# A nanobody at the surface of a bacterial DUF4143 protein

The target was a bacterial DUF4143 domain-containing protein, possibly a single domain of it. The site spanned several strands, a short helix and the C-terminal tail, mixing hydrophobic and charged side chains. Every structure and binding effect described here was inferred by computation, and none was observed experimentally.

Target sequence: MERHDISHPKALTDCVDHSLVSSVSSGILTNTGHLLENLVFTALRRLCPDISYYRTRGGREVDFIVTLRGRSRMLVQACESLAEPQTRKREISALSEAMEEQGLTDGTIVTRNEDERLETPGGVINILPAWRFLLELPESAE

Starting nanobody: QVQLVESGGGLVQVGGSLRLSCVVSGSIFSLLTVGWYRQAPGKRREMVADIDSGGSTNYAGSVKGRFTISRDNAKKTSYLQMNNVKPEDTGVYYCRLGLVVHYWGQGTQVTVSS

Here is the predicted structure of the unmutated complex.
């Protein structure tokens, strides 16, 4: 099992720096994939300063592994869309493998608009639109 | 603090029925998904059913058609109606609140006897 701490400020600012383009072009939309990952990271960061990404023994990556005080670990992926089959397969496989290694009953993929429950050998993958993911989080660390 | 208290477990005969209840305090119950999980001896905890804030339900294949999950938001309570129970339904049943941040109850034992 391999973990990397991604709470470093540079990791946070990489997705936000796309706003430099907007100052010249005003209103140019940013890369939505980076925006979603930043949204998820920022939301988790407010609850727990110790956020890492998870690498499975098979070398697959899950964006976030987080432990809230007094609770089991959470595995969270950020993926704008799962409509593309290769992307869907990659995200599901990585998360399923991580869930099995961590002994977790479910994991989460945060998307722009998709809402789906998927049974896997490793447990249930909850595919949630961003608004529902945010609603499911407490306002502050407990 | 968020607290979940399960009740209604016990001994039930094969083919019989049992109703489990989970009362939740200390949370905005009506906005969160509530579910039931179970764990048989020597096995991993597995999902049985859940129900979201809008009333949409999901069931494990092994219980579909036999179990019914429901919720009463005014009472902050979820129910699991278990009908036509089988020996493989034996285990500790846990209530869970939340899809992302999980709050668990202490569990209630269900034992199906022939």
């Amino acid at each position: 099992m391999e973990r990397h701490d991604i709470s470093h400020p540079k990791a946070l600012t990489d997705c936000v720096d796309h706003s430099l383009v907007s100052s010249v072009s005003s209103g140019i939309l940013t890369n939505t994939g980076h925006l979603l990952e930043n949204l998820v990271f920022t939301a988790l960061r407010r609850l727990c300063p110790d956020i890492s990404y998870y690498r499975t023994r098979g070398g697959r990556e899950v964006d976030f592994i987080v432990t809230l005080r007094g609770r089991s670990r959470m595995l969270v992926q950020a993926c704008e869309s799962l409509a593309e089959p290769q992307t869907r397969k990659r995200e599901i496989s990585a998360l399923s493998e991580a869930m099995e290694e961590q002994g977790l009953t479910d994991g989460t993929i945060v998307t722009r608009n998709e809402d789906e429950r998927l049974e896997t050998p490793g447990g249930v993958i909850n595919i949630l639109p961003a608004w529902r993911f945010l609603l499911e989080l407490p306002e502050s660390a407990e | 603090q968020v607290q979940l208290v399960e009740s209604g477990g016990g001994l039930v005969q094969v083919g019989g029925s049992l109703r489990l209840s989970c009362v939740v305090s200390g949370s905005i119950f009506s906005l969160l998904t509530v579910g039931w999980y179970r764990q048989a001896p020597g096995k991993r905890r597995e999902m049985v059913a859940d129900i979201d804030s809008g009333g949409s339900t999901n069931y494990a294949g092994s219980v579909k058609g036999r179990f019914t999950i429901s919720r009463d938001n005014a009472k902050k309570t979820s129910y699991l109606q278990m009908n036509n129970v089988k020996p493989e339904d034996t285990g500790v049943y846990y209530c869970r609140l939340g899809l992302v941040v999980h709050y668990w109850g202490q569990g209630t034992q269900v034992t199906v006897s022939s």

Numbering runs sequentially along each chain, without an antibody scheme. Each trial edited the nanobody and was compared with the parent sequence, the best design at that point.

## CDR3 along the helix and tail

Trial 1 made L99G, at a leucine that packed against target E136 and hydrogen-bonded to it through the backbone. The predicted interaction suffered greatly, and no reliable pose emerged. Glycine probably sacrificed packing and loosened the loop.

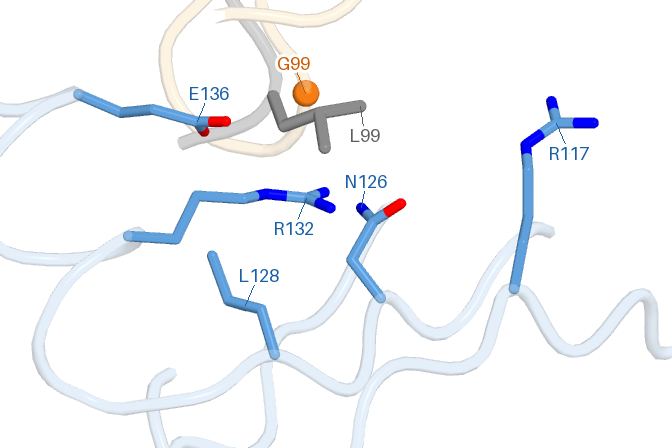
L99G near target N126, L128 and E136, with the old side chain gray, the new one orange and target residues blue. The close-ups each come from a single predicted structure, whose polar contacts are dashed; some don't hold up in repeat predictions, and the text doesn't count them.

Trial 2, Y103W, replaced a tyrosine resting on target R71. The consequence was a large predicted gain, and the variant became the parent sequence. Tryptophan reached both R71 and P138, suggesting that its broader ring suited this surface. Elsewhere, binder R44 gained a hydrogen bond to the target backbone, while binder T33 lost one to target R132.

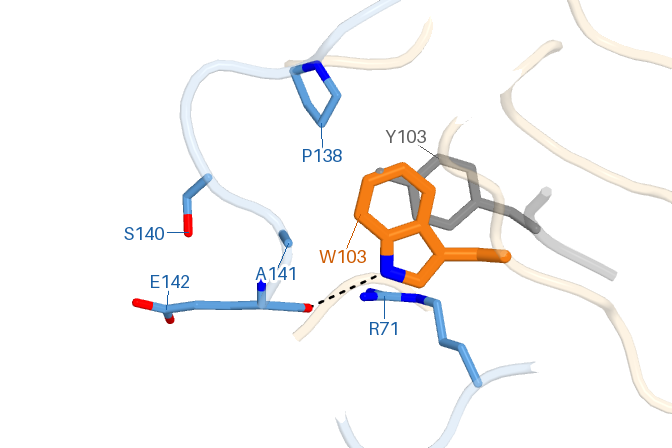
Y103W beside target R71, P138 and E142.

## CDR2 and CDR3 around the target's arginines

Trial 3, G54S, altered a CDR2 glycine with no steady target contact. Predicted affinity fell below that of the parent sequence. Serine made no steady contact either, leaving the loss unexplained.

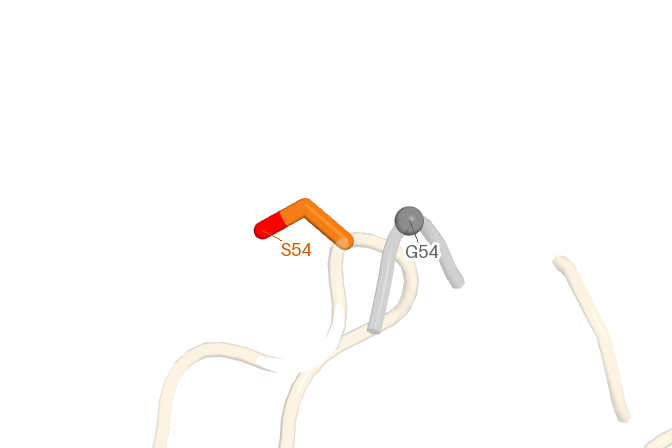
G54S, with no target residue close enough to draw.

Trial 4, D52N, neutralized an aspartate that formed a salt bridge with target R132. The modelled effect on binding was strongly detrimental. Asparagine only grazed R132, and binder R44 and H102 lost hydrogen bonds. In this background, apparently, nothing compensated for the missing charge pair.

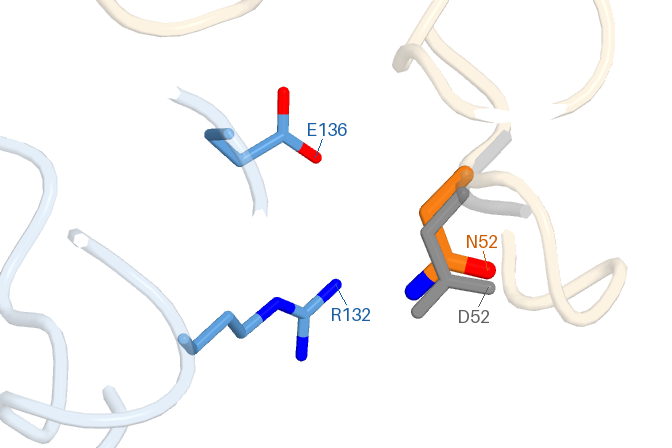
D52N beside target R132 and E136.

Trial 5 combined D50W/L99Y. D50 had paired with target R117, while L99 lay against N126, L128 and E136. The pair was predicted to be a major setback, with no dependable placement of the binder. Either bulky ring, or the lost salt bridge, could have been responsible.

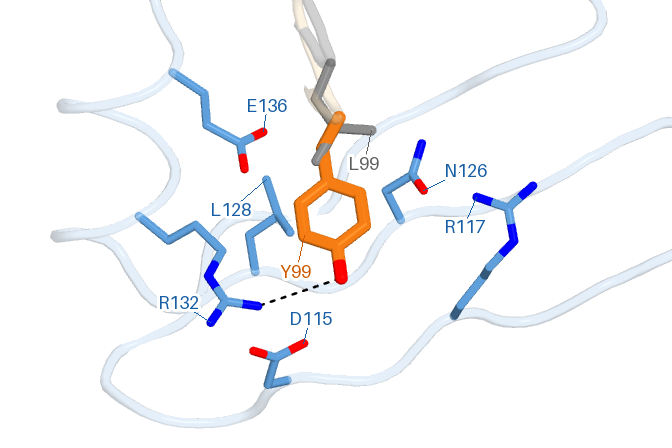
L99Y near target N126, L128 and E136.

Trial 6 made V101I/W103M. The valine had sat among target L68, M74 and P138, and the tryptophan against R71 and P138. The computed interaction suffered. Isoleucine added contact with L137, but methionine scarcely reached R71, and binder H102 lost its backbone bond to that arginine. Losing the ring was a plausible cause, though neither edit was tested alone.

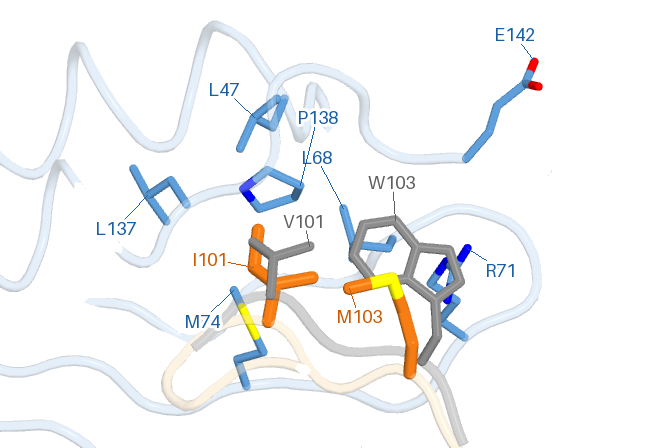
V101I/W103M among target L68, R71, M74, L137 and P138.

Trial 7, D52E, lengthened the acid paired with target R132. It made no appreciable difference to predicted complex formation, and the parent sequence stayed. Glutamate bridged both R117 and R132. Preserving the charge seemed sufficient here, and the extra partner brought no evident benefit.

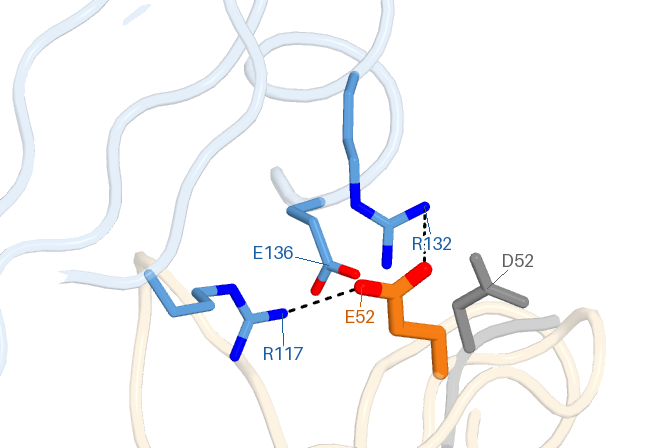
D52E near target R117 and R132.

Trial 8 joined T33S/N58G/V100P. T33 had hydrogen-bonded to target E136, N58 had leaned on R117, and V100 had packed against F133 and L137. Predicted affinity dropped sharply, and the pose was uncertain. Smaller side chains may have cost packing, or proline may have distorted CDR3.

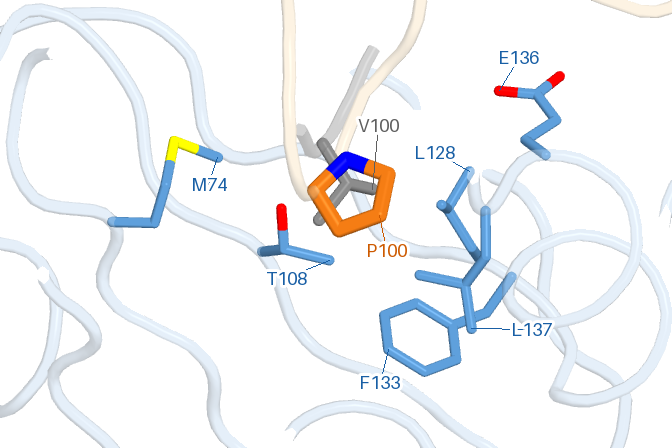
V100P near target F133, E136 and L137.

Trial 9, D50E, extended the aspartate paired with target R117. Its predicted effect on binding was detrimental. The salt bridge survived, but framework contacts rearranged, including loss of the hydrogen bond from binder Y37 to target D106. The longer side chain may have nudged the framework out of position.

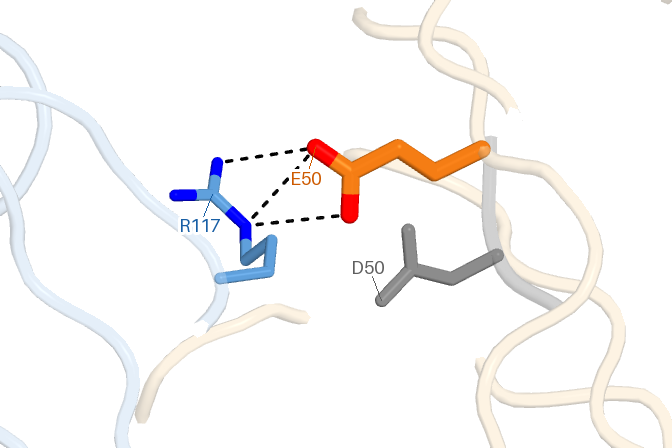
D50E beside target R117.

Trial 10, D50T/L99E, again changed the partner of target R117 and the leucine lying on N126, L128 and E136. The model indicated a severe setback and gave no trustworthy pose. Removing one salt bridge while placing an acid near target E136 offered two possible explanations.

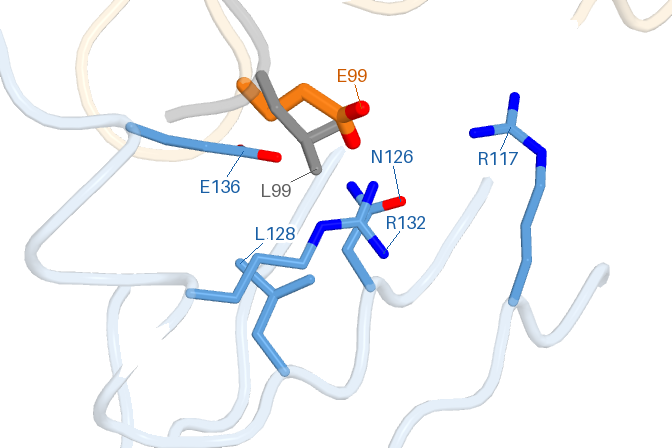
L99E near target N126, L128 and E136.

## CDR1 and its neighboring loops at the helix and tail

Trial 11 made L32Y/G55D/W103Y. L32 had packed on target E136, G55 had no steady partner, and W103 had covered R71 and P138. The predicted interaction suffered badly, with no well-defined complex. Undoing the edit from trial 2 probably contributed, though the other changes may also have mattered.

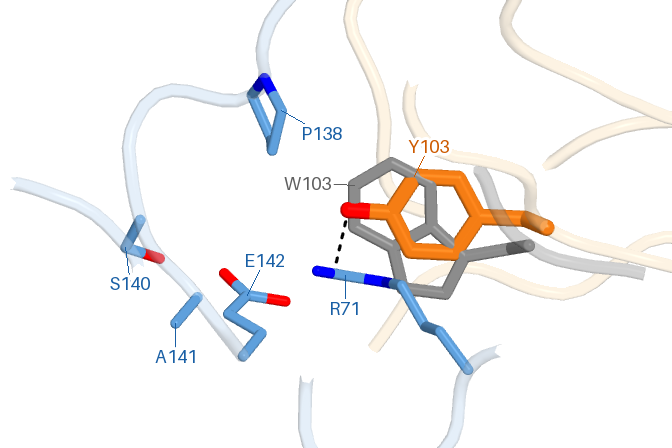
W103Y beside target R71, P138 and E142.

Trial 12 combined L32K/D52N/G54S, changing the leucine on target E136, the aspartate paired with R132 and the glycine without a partner. The result was a predicted gain, and all three edits entered the parent sequence. K32 kept the E136 contact and formed a salt bridge with E139, which binder S27 and I28 now also engaged. N52 packed on target R132, and S54 hydrogen-bonded to it.

D52N and G54S had each fared poorly alone. The new CDR1 hold on the tail may have changed what CDR2 needed, although L32K was never isolated.

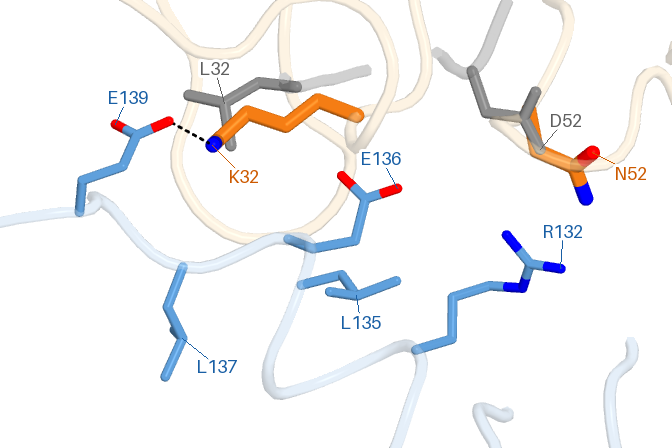
L32K/D52N near target R132, E136 and E139.

Trial 13 made K32R/T33P/N52S. K32 had contacted target E136 and E139, T33 had hydrogen-bonded to E136, and N52 had rested on R132. Computed affinity fell far below that of the parent sequence, without a credible pose. Proline lacks both threonine's hydroxyl and a backbone NH, making it one suspect among the three.

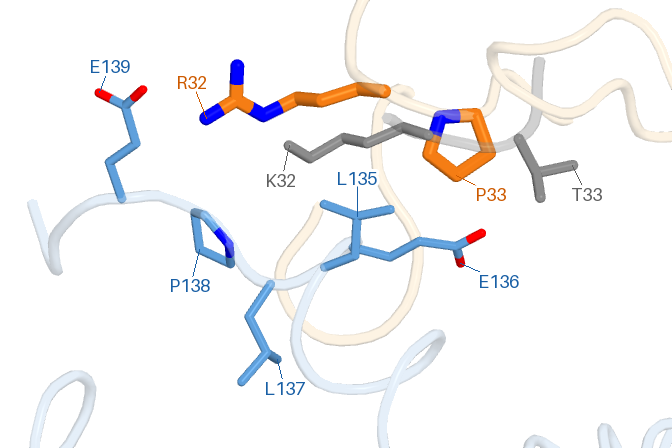
K32R/T33P along target L135, E136 and E139.

Trial 14, S27Y/I28V, changed two residues hydrogen-bonded to target E139, the isoleucine through its backbone. The effect on predicted binding was unfavorable. Tyrosine settled against target P138, valine made no steady contact, and binder K32 lost its salt bridge. The new packing apparently could not replace the network around E139.

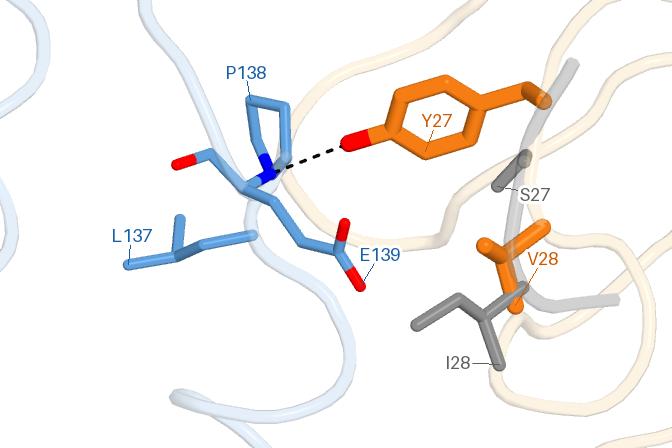
S27Y/I28V beside target L137, P138 and E139.

Trial 15 paired I28S/L99Q. I28 had packed on target E139, and L99 on N126, L128 and E136, each also making a backbone hydrogen bond. The pair was predicted to be an improvement and was carried forward. S28 added a side-chain bond to E139, Q99 gained bonds to N126, and binder K32 bonded to the backbone of target L135 and L137. Binder S27 lost its bond to E139, and D50 its salt bridge to R117. Polar side chains probably suited these polar partners, but the credit could not be divided.

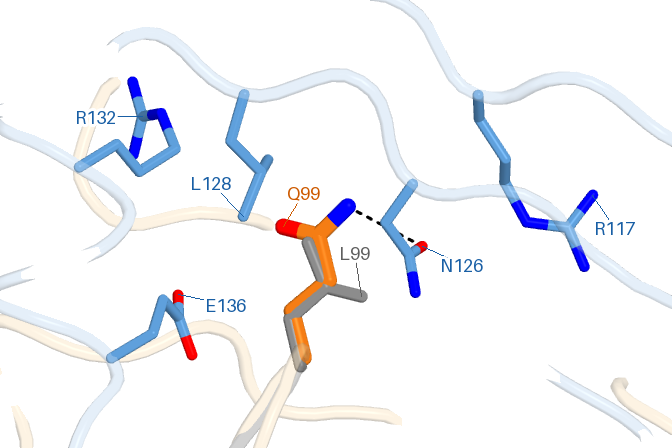
L99Q near target N126, L128 and E136.

Trial 16 made S27L/S53K. S27 had only brushed target E139, while S53 hydrogen-bonded to R132. The modelled interaction suffered heavily, and the binder's position was unresolved. Lysine beside arginine may have replaced a hydrogen bond with repulsion, though the leucine could also have contributed.

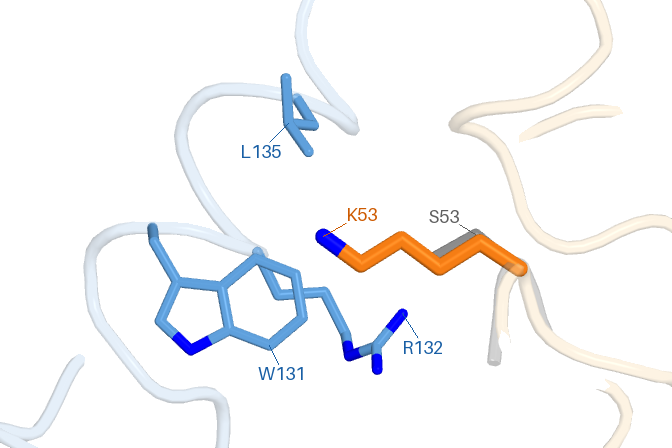
S53K near target W131, R132 and L135, with the variant laid onto the parent sequence's pose.

Trial 17 combined K32R/Q99L. K32 had engaged target L135, E136, L137 and E139, while Q99 had bonded to N126 and E136. The consequence was a large predicted loss. Arginine barely met the tail, and binder S28 lost its bonds to E139. Leucine resumed its earlier packing but made no bonds to N126. Since leucine had served in earlier parent sequences, a poor fit of arginine was a plausible, unproven cause.

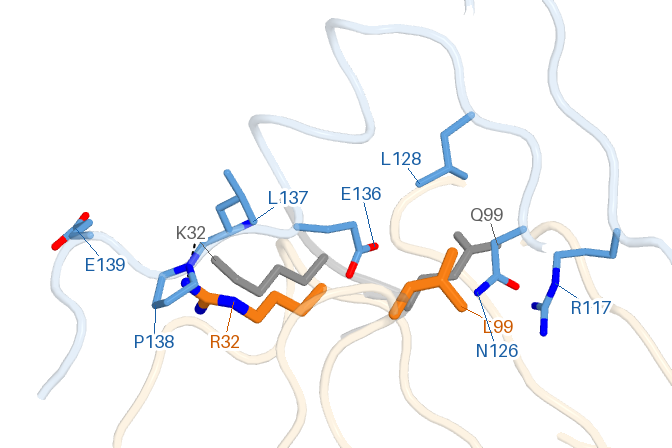
K32R/Q99L near target N126, E136 and E139.

## The assembled interface

The best design came from trial 15 and carried I28S/L32K/D52N/G54S/L99Q/Y103W. It was predicted to bind far better than the starting nanobody, with a confidently modelled interface.

Final nanobody: QVQLVESGGGLVQVGGSLRLSCVVSGSSFSLKTVGWYRQAPGKRREMVADINSSGSTNYAGSVKGRFTISRDNAKKTSYLQMNNVKPEDTGVYYCRLGQVVHWWGQGTQVTVSS

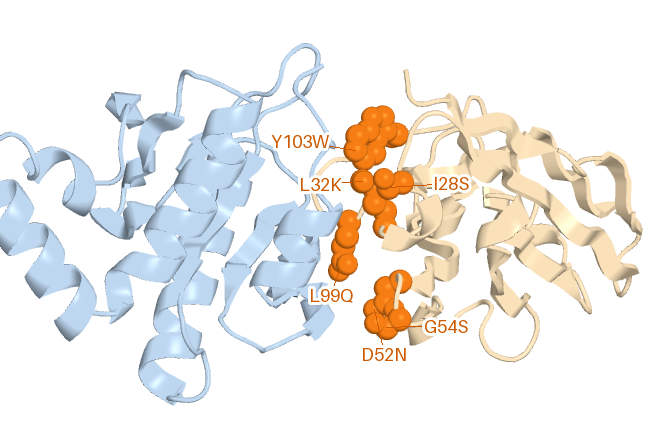
The final complex, with the target pale blue, the binder pale orange and side chains differing from the start as orange spheres.

## What the target asks of a binder

The predictions favored a polar hold on the target's helix and tail. Binder S28 and K32 engaged E139, K32 also bonded to the target backbone, and T33 bonded to E136. Glutamine at binder position 99 linked target N126 and E136.

Beside this network, the models retained compact hydrophobic residues at binder positions 100 and 101, against target F133, L68 and M74. Tryptophan at 103, covering target R71 and P138, was the only edit to bring a predicted gain alone. Target R132 was served either by an acid at binder position 52 or, alongside K32, by the neutral polar run N52, S53 and S54.

The predictions disfavored glycine at binder position 99, glutamate at 50, and D52N or G54S alone. On evidence from combined edits only, they also argued against arginine at 32, proline at 33 or 100, lysine at 53, bulky residues at 27, and tyrosine or glutamate at 99.